User: I have a nanobody designed against the glycine cleavage system H protein from Planctomycetota.

Target: MLPQNFYYTKDHEWAAIDGDIATIGITDYAQHSLGEITYIELPSAKKHLKAHDILAVVESSKAASDVYSPLAGTVFAVNDELSSRPELMNNDCYNDGWICKIKISSPAEVKNLMTAAQYEAYLKKI

Starting design: QVQLVESGGGLVQAGGSLTLSCVASGRTFDLANVGWFRQAPGKEREFVAAINVEFDYTNYADSVKGRFTISRDDAKNTVYLQMNSLKPEETAVYYCAATNRATDITKGKFYDYWGQGTQVTVSS

Folding the sequences together gives this model.
Amino acid sequence: MLPQNFYYTKDHEWAAIDGDIATIGITDYAQHSLGEITYIELPSAKKHLKAHDILAVVESSKAASDVYSPLAGTVFAVNDELSSRPELMNNDCYNDGWICKIKISSPAEVKNLMTAAQYEAYLKKI
Amino acid sequence: QVQLVESGGGLVQAGGSLTLSCVASGRTFDLANVGWFRQAPGKEREFVAAINVEFDYTNYADSVKGRFTISRDDAKNTVYLQMNSLKPEETAVYYCAATNRATDITKGKFYDYWGQGTQVTVSS
Repeated sequence: MLPQNFYYTKDHEWAAIDGDIATIGITDYAQHSLGEITYIELPSAKKHLKAHDILAVVESSKAASDVYSPLAGTVFAVNDELSSRPELMNNDCYNDGWICKIKISSPAEVKNLMTAAQYEAYLKKI
Repeated sequence: QVQLVESGGGLVQAGGSLTLSCVASGRTFDLANVGWFRQAPGKEREFVAAINVEFDYTNYADSVKGRFTISRDDAKNTVYLQMNSLKPEETAVYYCAATNRATDITKGKFYDYWGQGTQVTVSS
């Protein structure tokens, strides 16, 4: 079930926003499309991102896929659990499967993201 | 290379308040996260609250949210935990912890430096 208070991208990333902090991960649609995730290249701490910069690379049994940042910001936390337990992105993508947290640098960009309702409608068209 | 000393523990009645202090010394300028964990007798150590010192990002365990507040005073290299509306089940040894890693602030296994702890006892 899609978290109703998250924001979403057309590339199947989510952002959970609290003040000027965003927690970022991949959606259930993305993890199903990837299959069994076996590895992630996590972003470096203090990396500066623009919206749609690559923040991580996820590898599965079927493919490798880039994960794009929904928002501009600076990485200040990464989920080190994913180095030994990448399957958390399959099994708990909206919670323990989070990838990184950023300090948002351009808050106005949030208006460019989809709400849960908009993302659900988007998923029906693809 | 970092030493942490907790203070401010003691005996308090249920509904009361305490402020814990954690003073850091040594090579403190590289610290990323400072947090508080607690351990009741016979229980696993659990996360209470933490702060990322660069961005002032704070996180709280659900059980303490709204009652506890973490804050810091950089001039004194001190992190505080204000504990209000204390409950008897919050009786525990409270530990200050710190790490220079920009990682999950809520996971004790990622903290490199630990204080010796301060006892908090909440009587009914």

How does it sit on the target?

Advisor: Every structure and outcome here is a computational prediction, with no assay behind it. Numbering runs sequentially along each chain, without an antibody scheme.

In the binder's CDR2, Phe55 rests against target Phe76 and Lys103, and Tyr57 against target Ile21, Phe76 and Lys101. In CDR3, Ala102 makes a backbone-to-backbone hydrogen bond with target Val78, and Thr103 hydrogen-bonds to target Asp80. Binder Asp104 lies against target Trp98, Lys109 forms a salt bridge with target Glu81, and Phe110 leans on target Asp80.

User: Is binding preserved, improved or reduced following D104G in the binder?

Advisor: Greatly reduced, the prediction says. Asp104 lies against target Trp98, whereas the glycine variant has no reliable placement. Glycine removes the side chain and frees the backbone, which may unsettle CDR3. The starting sequence remains the working design.

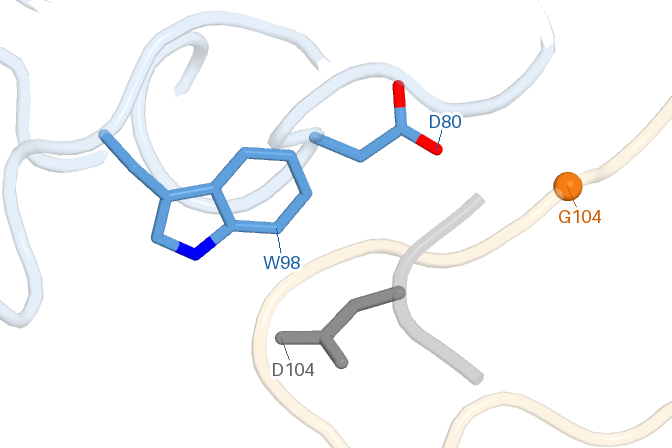
D104G near target Asp80 and Trp98, with the variant laid onto the earlier pose, the old side chain gray, the new one orange and target residues blue. Here and below, any dashes link polar atoms that lie close in one sampled model; the text goes by what most predictions agree on, which may be fewer bonds.

User: What would you expect V53W to do to binding strength?

Advisor: Probably weaken it a great deal. Val53 in CDR2 has no steady target contact, yet tryptophan leaves the binding arrangement uncertain. Its bulk may distort the loop, so valine stays.

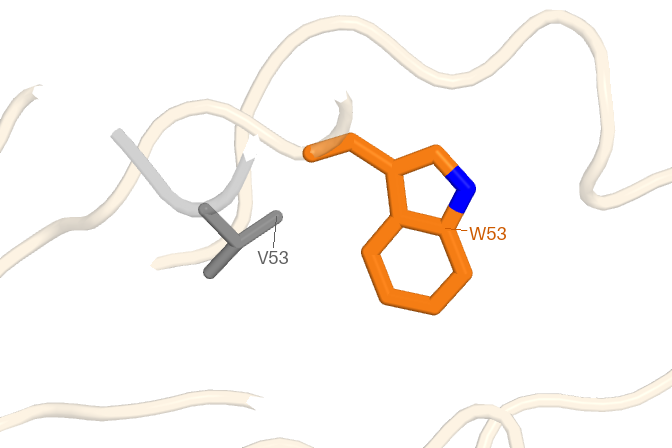
V53W, with no target residue close enough to draw.

User: In the model, does N52P tighten or loosen the complex?

Advisor: It loosens the modelled complex sharply. Asn52 in CDR2 only grazes target Phe76, but the proline variant finds no convincing fit. Proline restricts the backbone and cannot donate a hydrogen bond, which could misshape CDR2.

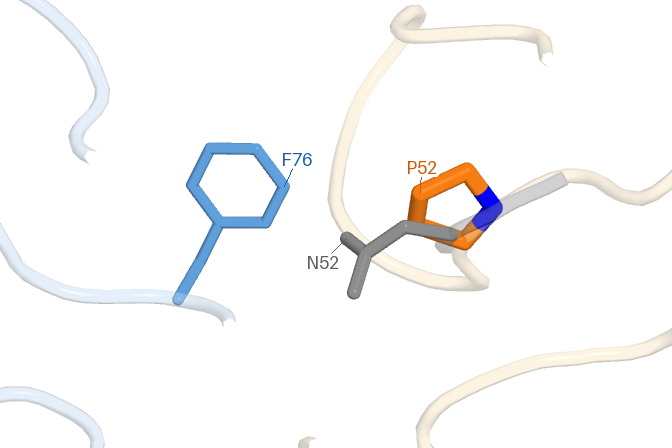
N52P near target Phe76, with the variant laid onto the earlier pose.

User: Does F55N help or hurt?

Advisor: It is predicted to hurt badly. The binder's ring rests on target Phe76 and Lys103, and with asparagine the complex cannot be placed reliably. A small polar amide is probably a poor partner for that aromatic surface.

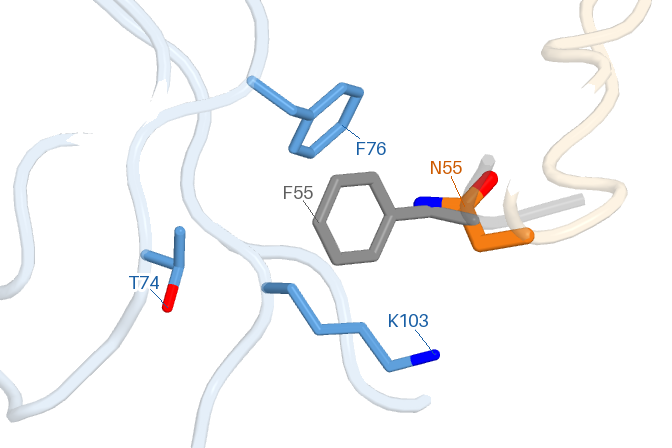
F55N near target Thr74, Phe76 and Lys103, with the variant laid onto the earlier pose.

User: Is this binder improved by K109Q?

Advisor: It appears not; predicted binding worsens. Lys109 pairs with target Glu81, while neutral glutamine cannot form a salt bridge and yields no dependable model of the complex. Losing that pairing is a plausible cause.

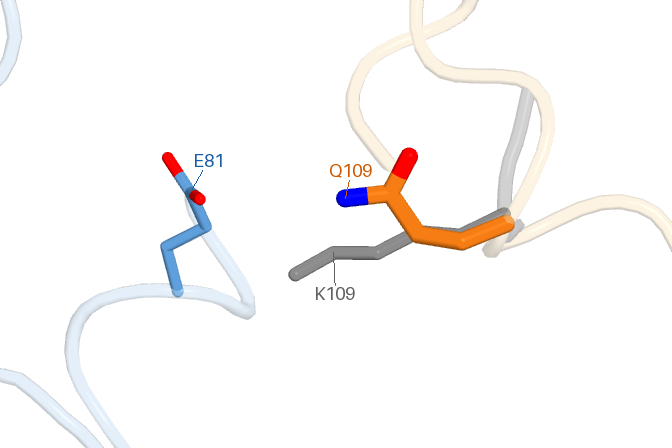
K109Q near target Glu81.

User: Is binding preserved, improved or reduced after F110H?

Advisor: Predicted binding is much reduced. Phe110 leans on target Asp80, but the histidine variant has no clear position on the target. The smaller, more polar ring may pack less well.

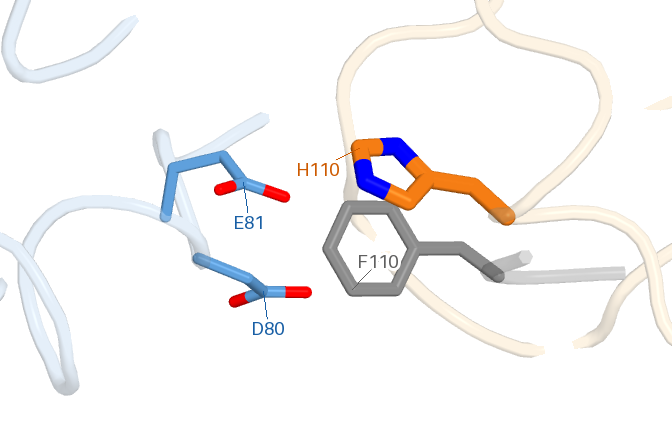
F110H near target Asp80 and Glu81.

User: What would you expect from Y57V?

Advisor: Probably weaker binding. Tyr57 spans target Ile21, Phe76 and Lys101, and with valine the docking becomes uncertain. Valine is hydrophobic but likely too short to cover that patch. The working design is still the starting one.

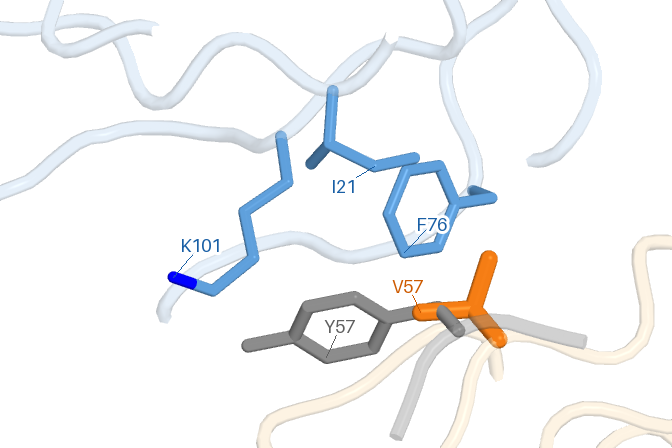
Y57V near target Ile21, Phe76 and Lys101.

User: Does A32V tighten or loosen the modelled complex?

Advisor: It tightens the modelled complex. Neither alanine nor valine at this CDR1 position touches the target steadily, but binder Phe55 gains a contact with target Thr74. The larger side chain may support the neighbouring loops, an indirect effect. Val32 joins the working design.

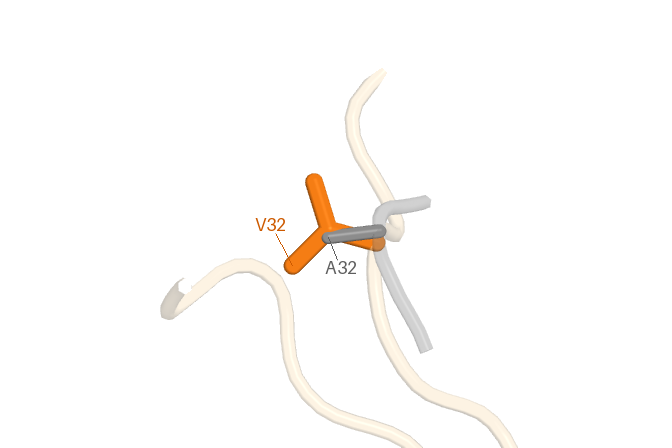
A32V, with no target residue near enough to show.

User: Does F110T help or hurt?

Advisor: It hurts heavily in the prediction. Phe110 now lies against both target Asp80 and Glu81, and threonine gives no trustworthy arrangement. A short polar side chain probably cannot replace the ring's broad surface.

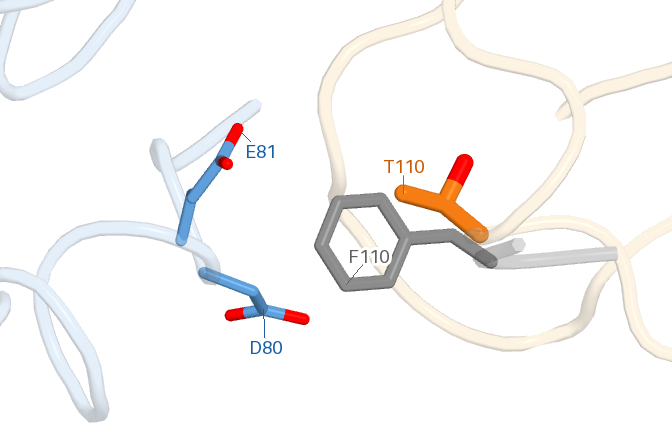
F110T near target Asp80 and Glu81.

User: Is the binder improved by D104Q?

Advisor: It appears not; computed binding is far worse. Asp104 sits against target Trp98, while the glutamine variant has no settled placement. The replacement adds length and removes charge, and this trial cannot separate the two.

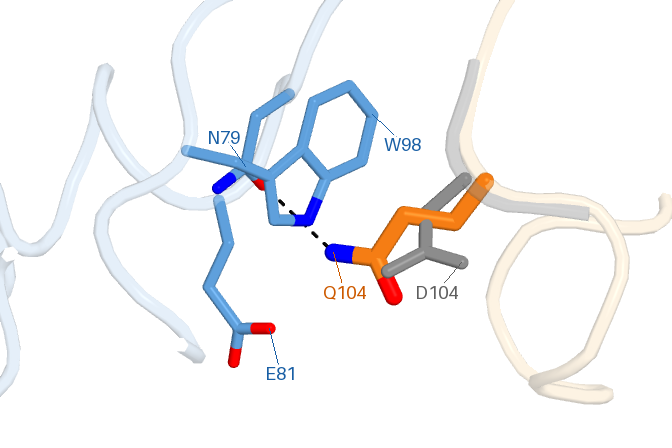
D104Q near target Asn79, Glu81 and Trp98.

User: Is binding preserved, improved or reduced following F55I?

Advisor: Improved, according to the prediction. Phe55 touches target Thr74, Phe76 and Lys103, whereas isoleucine keeps only Phe76. Binder Phe110 also loses its contact with target Glu81, so the contacts alone don't explain the gain. Set beside asparagine, it suggests that position 55 needs a hydrophobic side chain, though not necessarily a ring. Ile55 is carried forward with Val32.

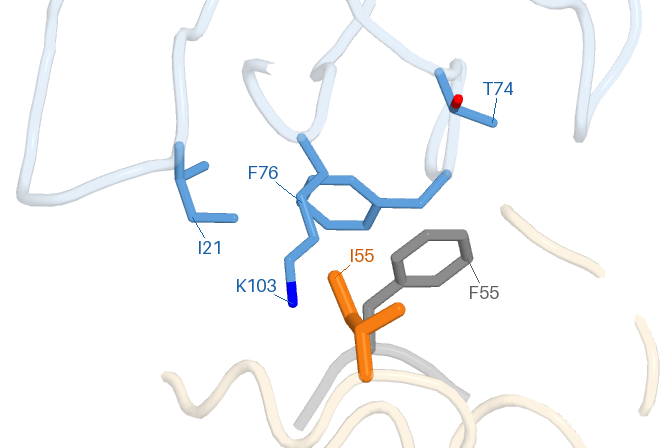
F55I near target Ile21, Thr74, Phe76 and Lys103.

User: What would you expect F110M to do?

Advisor: Probably weaken binding severely. Phenylalanine's contact with target Asp80 gives way to methionine just brushing target Glu81, although binder Ile55 gains a contact with target Lys103. Together with histidine and threonine, this suggests that a large, flat, nonpolar ring matters here.

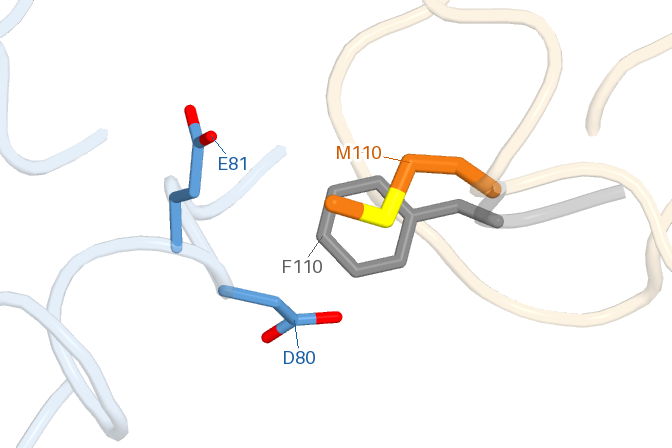
F110M near target Asp80 and Glu81.

User: In the model, does D104N tighten or loosen the complex?

Advisor: It loosens the modelled complex. Asparagine keeps aspartate's contact with target Trp98, and binder Phe110 regains target Glu81. The two side chains are nearly the same shape, so the charge or hydrogen-bonding pattern of Asp104 seems to matter, perhaps within the binder itself.

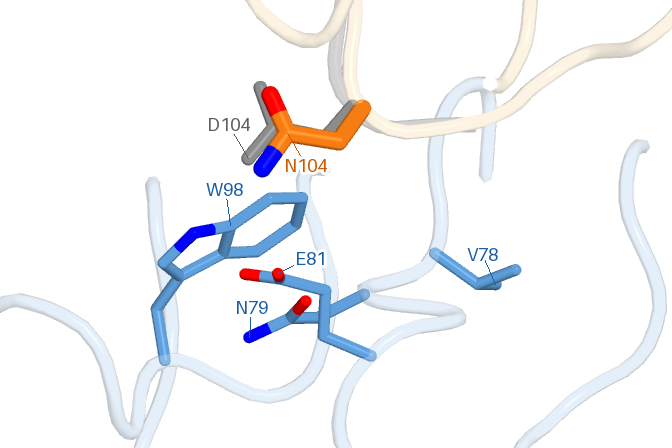
D104N near target Val78, Asn79, Glu81 and Trp98.

User: Does F29D help or hurt?

Advisor: It helps greatly in the prediction. Neither side chain at this CDR1 position makes steady contact with the target, so the interface offers no explanation. Trading a hydrophobic ring for a small acid might change how the loop sits. The working design now holds Asp29, Val32 and Ile55.

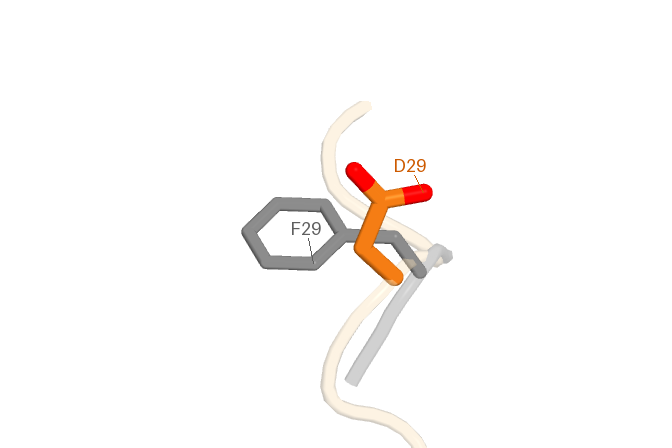
F29D, with no target residue within drawing range.

User: On this updated background, is the binder improved by D104Q?

Advisor: It appears not; predicted binding again worsens greatly. Gln104 keeps the contact with target Trp98 and adds a backbone-to-backbone hydrogen bond with target Val78, while binder Lys107 gains a salt bridge with target Glu81. These gains don't account for the result, and show that extra contacts need not mean a better design.

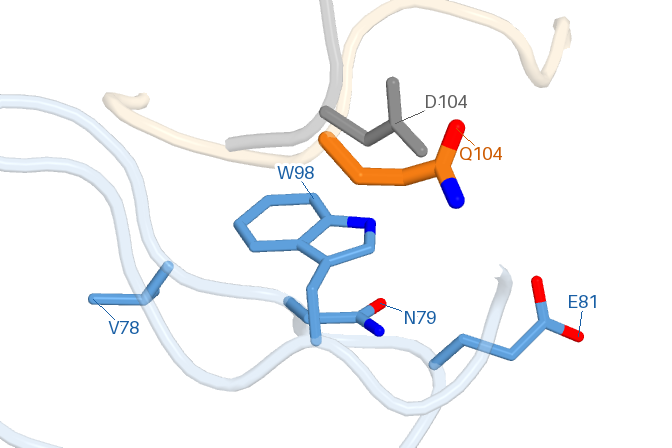
D104Q near target Val78, Asn79, Glu81 and Trp98.

User: Is binding preserved, improved or reduced following K109H?

Advisor: Roughly preserved, by prediction. The salt bridge to target Glu81 becomes a hydrogen bond. Binder Arg101 also gains a salt bridge with target Asp80, and binder Thr103 a hydrogen bond to the backbone of target Val78. These may compensate in a way that glutamine did not on the starting design. With no clear gain, Lys109 stays.

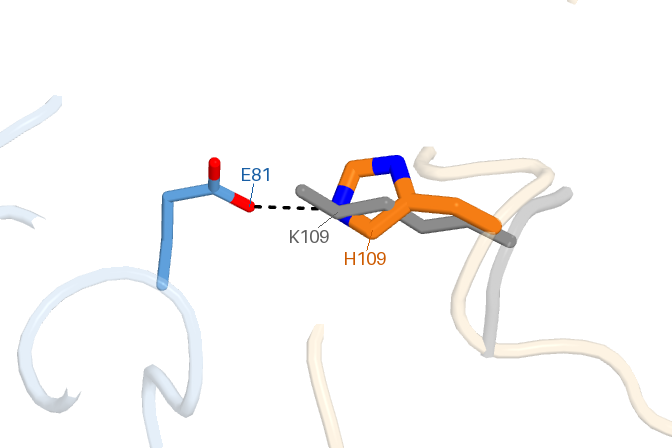
K109H near target Glu81.

User: What would you expect N52H to do to binding?

Advisor: Probably weaken it greatly. Histidine, like asparagine, only skims target Phe76, but the working design's salt bridge between binder Glu54 and target Lys46 disappears. As with proline, the inference is that Asn52 helps shape CDR2.

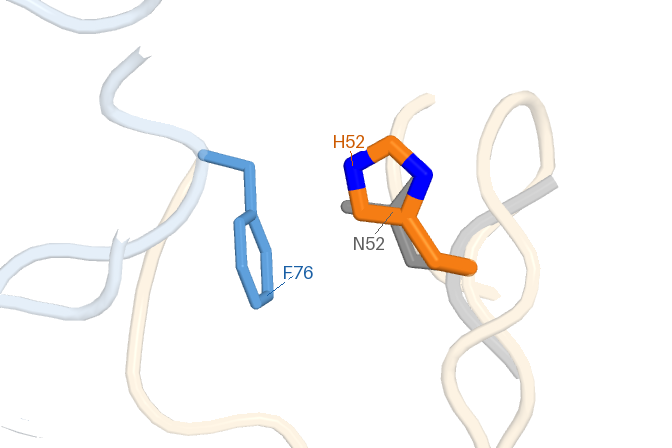
N52H near target Phe76.

User: Does D104S tighten or loosen the modelled complex?

Advisor: It loosens the modelled complex. Aspartate rests against target Trp98, whereas serine makes only faint contact with it and with target Val78. Every replacement tried here removes the negative charge and fares worse, so Asp104 stays.

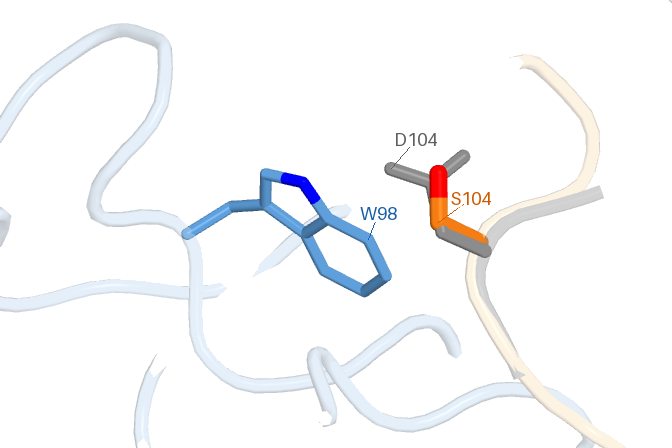
D104S near target Trp98.

User: Which design comes out best overall?

Advisor: The one carrying F29D, A32V and F55I. Its predicted binding is far better than the starting design's, and its interface is modelled with confidence.

Final design: QVQLVESGGGLVQAGGSLTLSCVASGRTDDLVNVGWFRQAPGKEREFVAAINVEIDYTNYADSVKGRFTISRDDAKNTVYLQMNSLKPEETAVYYCAATNRATDITKGKFYDYWGQGTQVTVSS

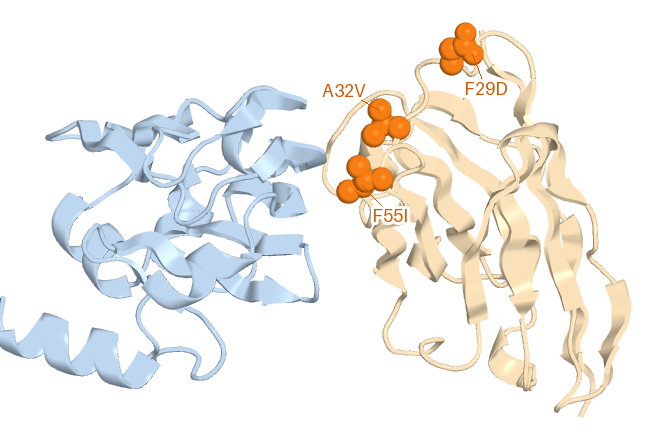
The whole final complex, with the target pale blue, the binder pale orange and the side chains that differ from the start as orange spheres.

User: What does this target want from a binder?

Advisor: The predictions favor hydrophobic cover for target Phe76, supplied by binder Ile55 and Tyr57, with the tyrosine also reaching target Ile21. Nearby, binder Glu54 pairs with target Lys46. In CDR3, Ala102 bonds to the backbone of target Val78 and Thr103 to target Asp80, though the trials leave Glu54, Ala102 and Thr103 untested.

They favor aspartate at binder position 104 against target Trp98, and phenylalanine at 110 against target Asp80. Target Glu81 suits lysine at 109, with histidine about equal. Away from the contact surface, they favor Asp29 and Val32 in CDR1.

They disfavor proline or histidine at binder position 52, tryptophan at 53, a small polar residue at 55, a short one at 57, glutamine at 109, and giving up either the acid at 104 or the phenyl ring at 110.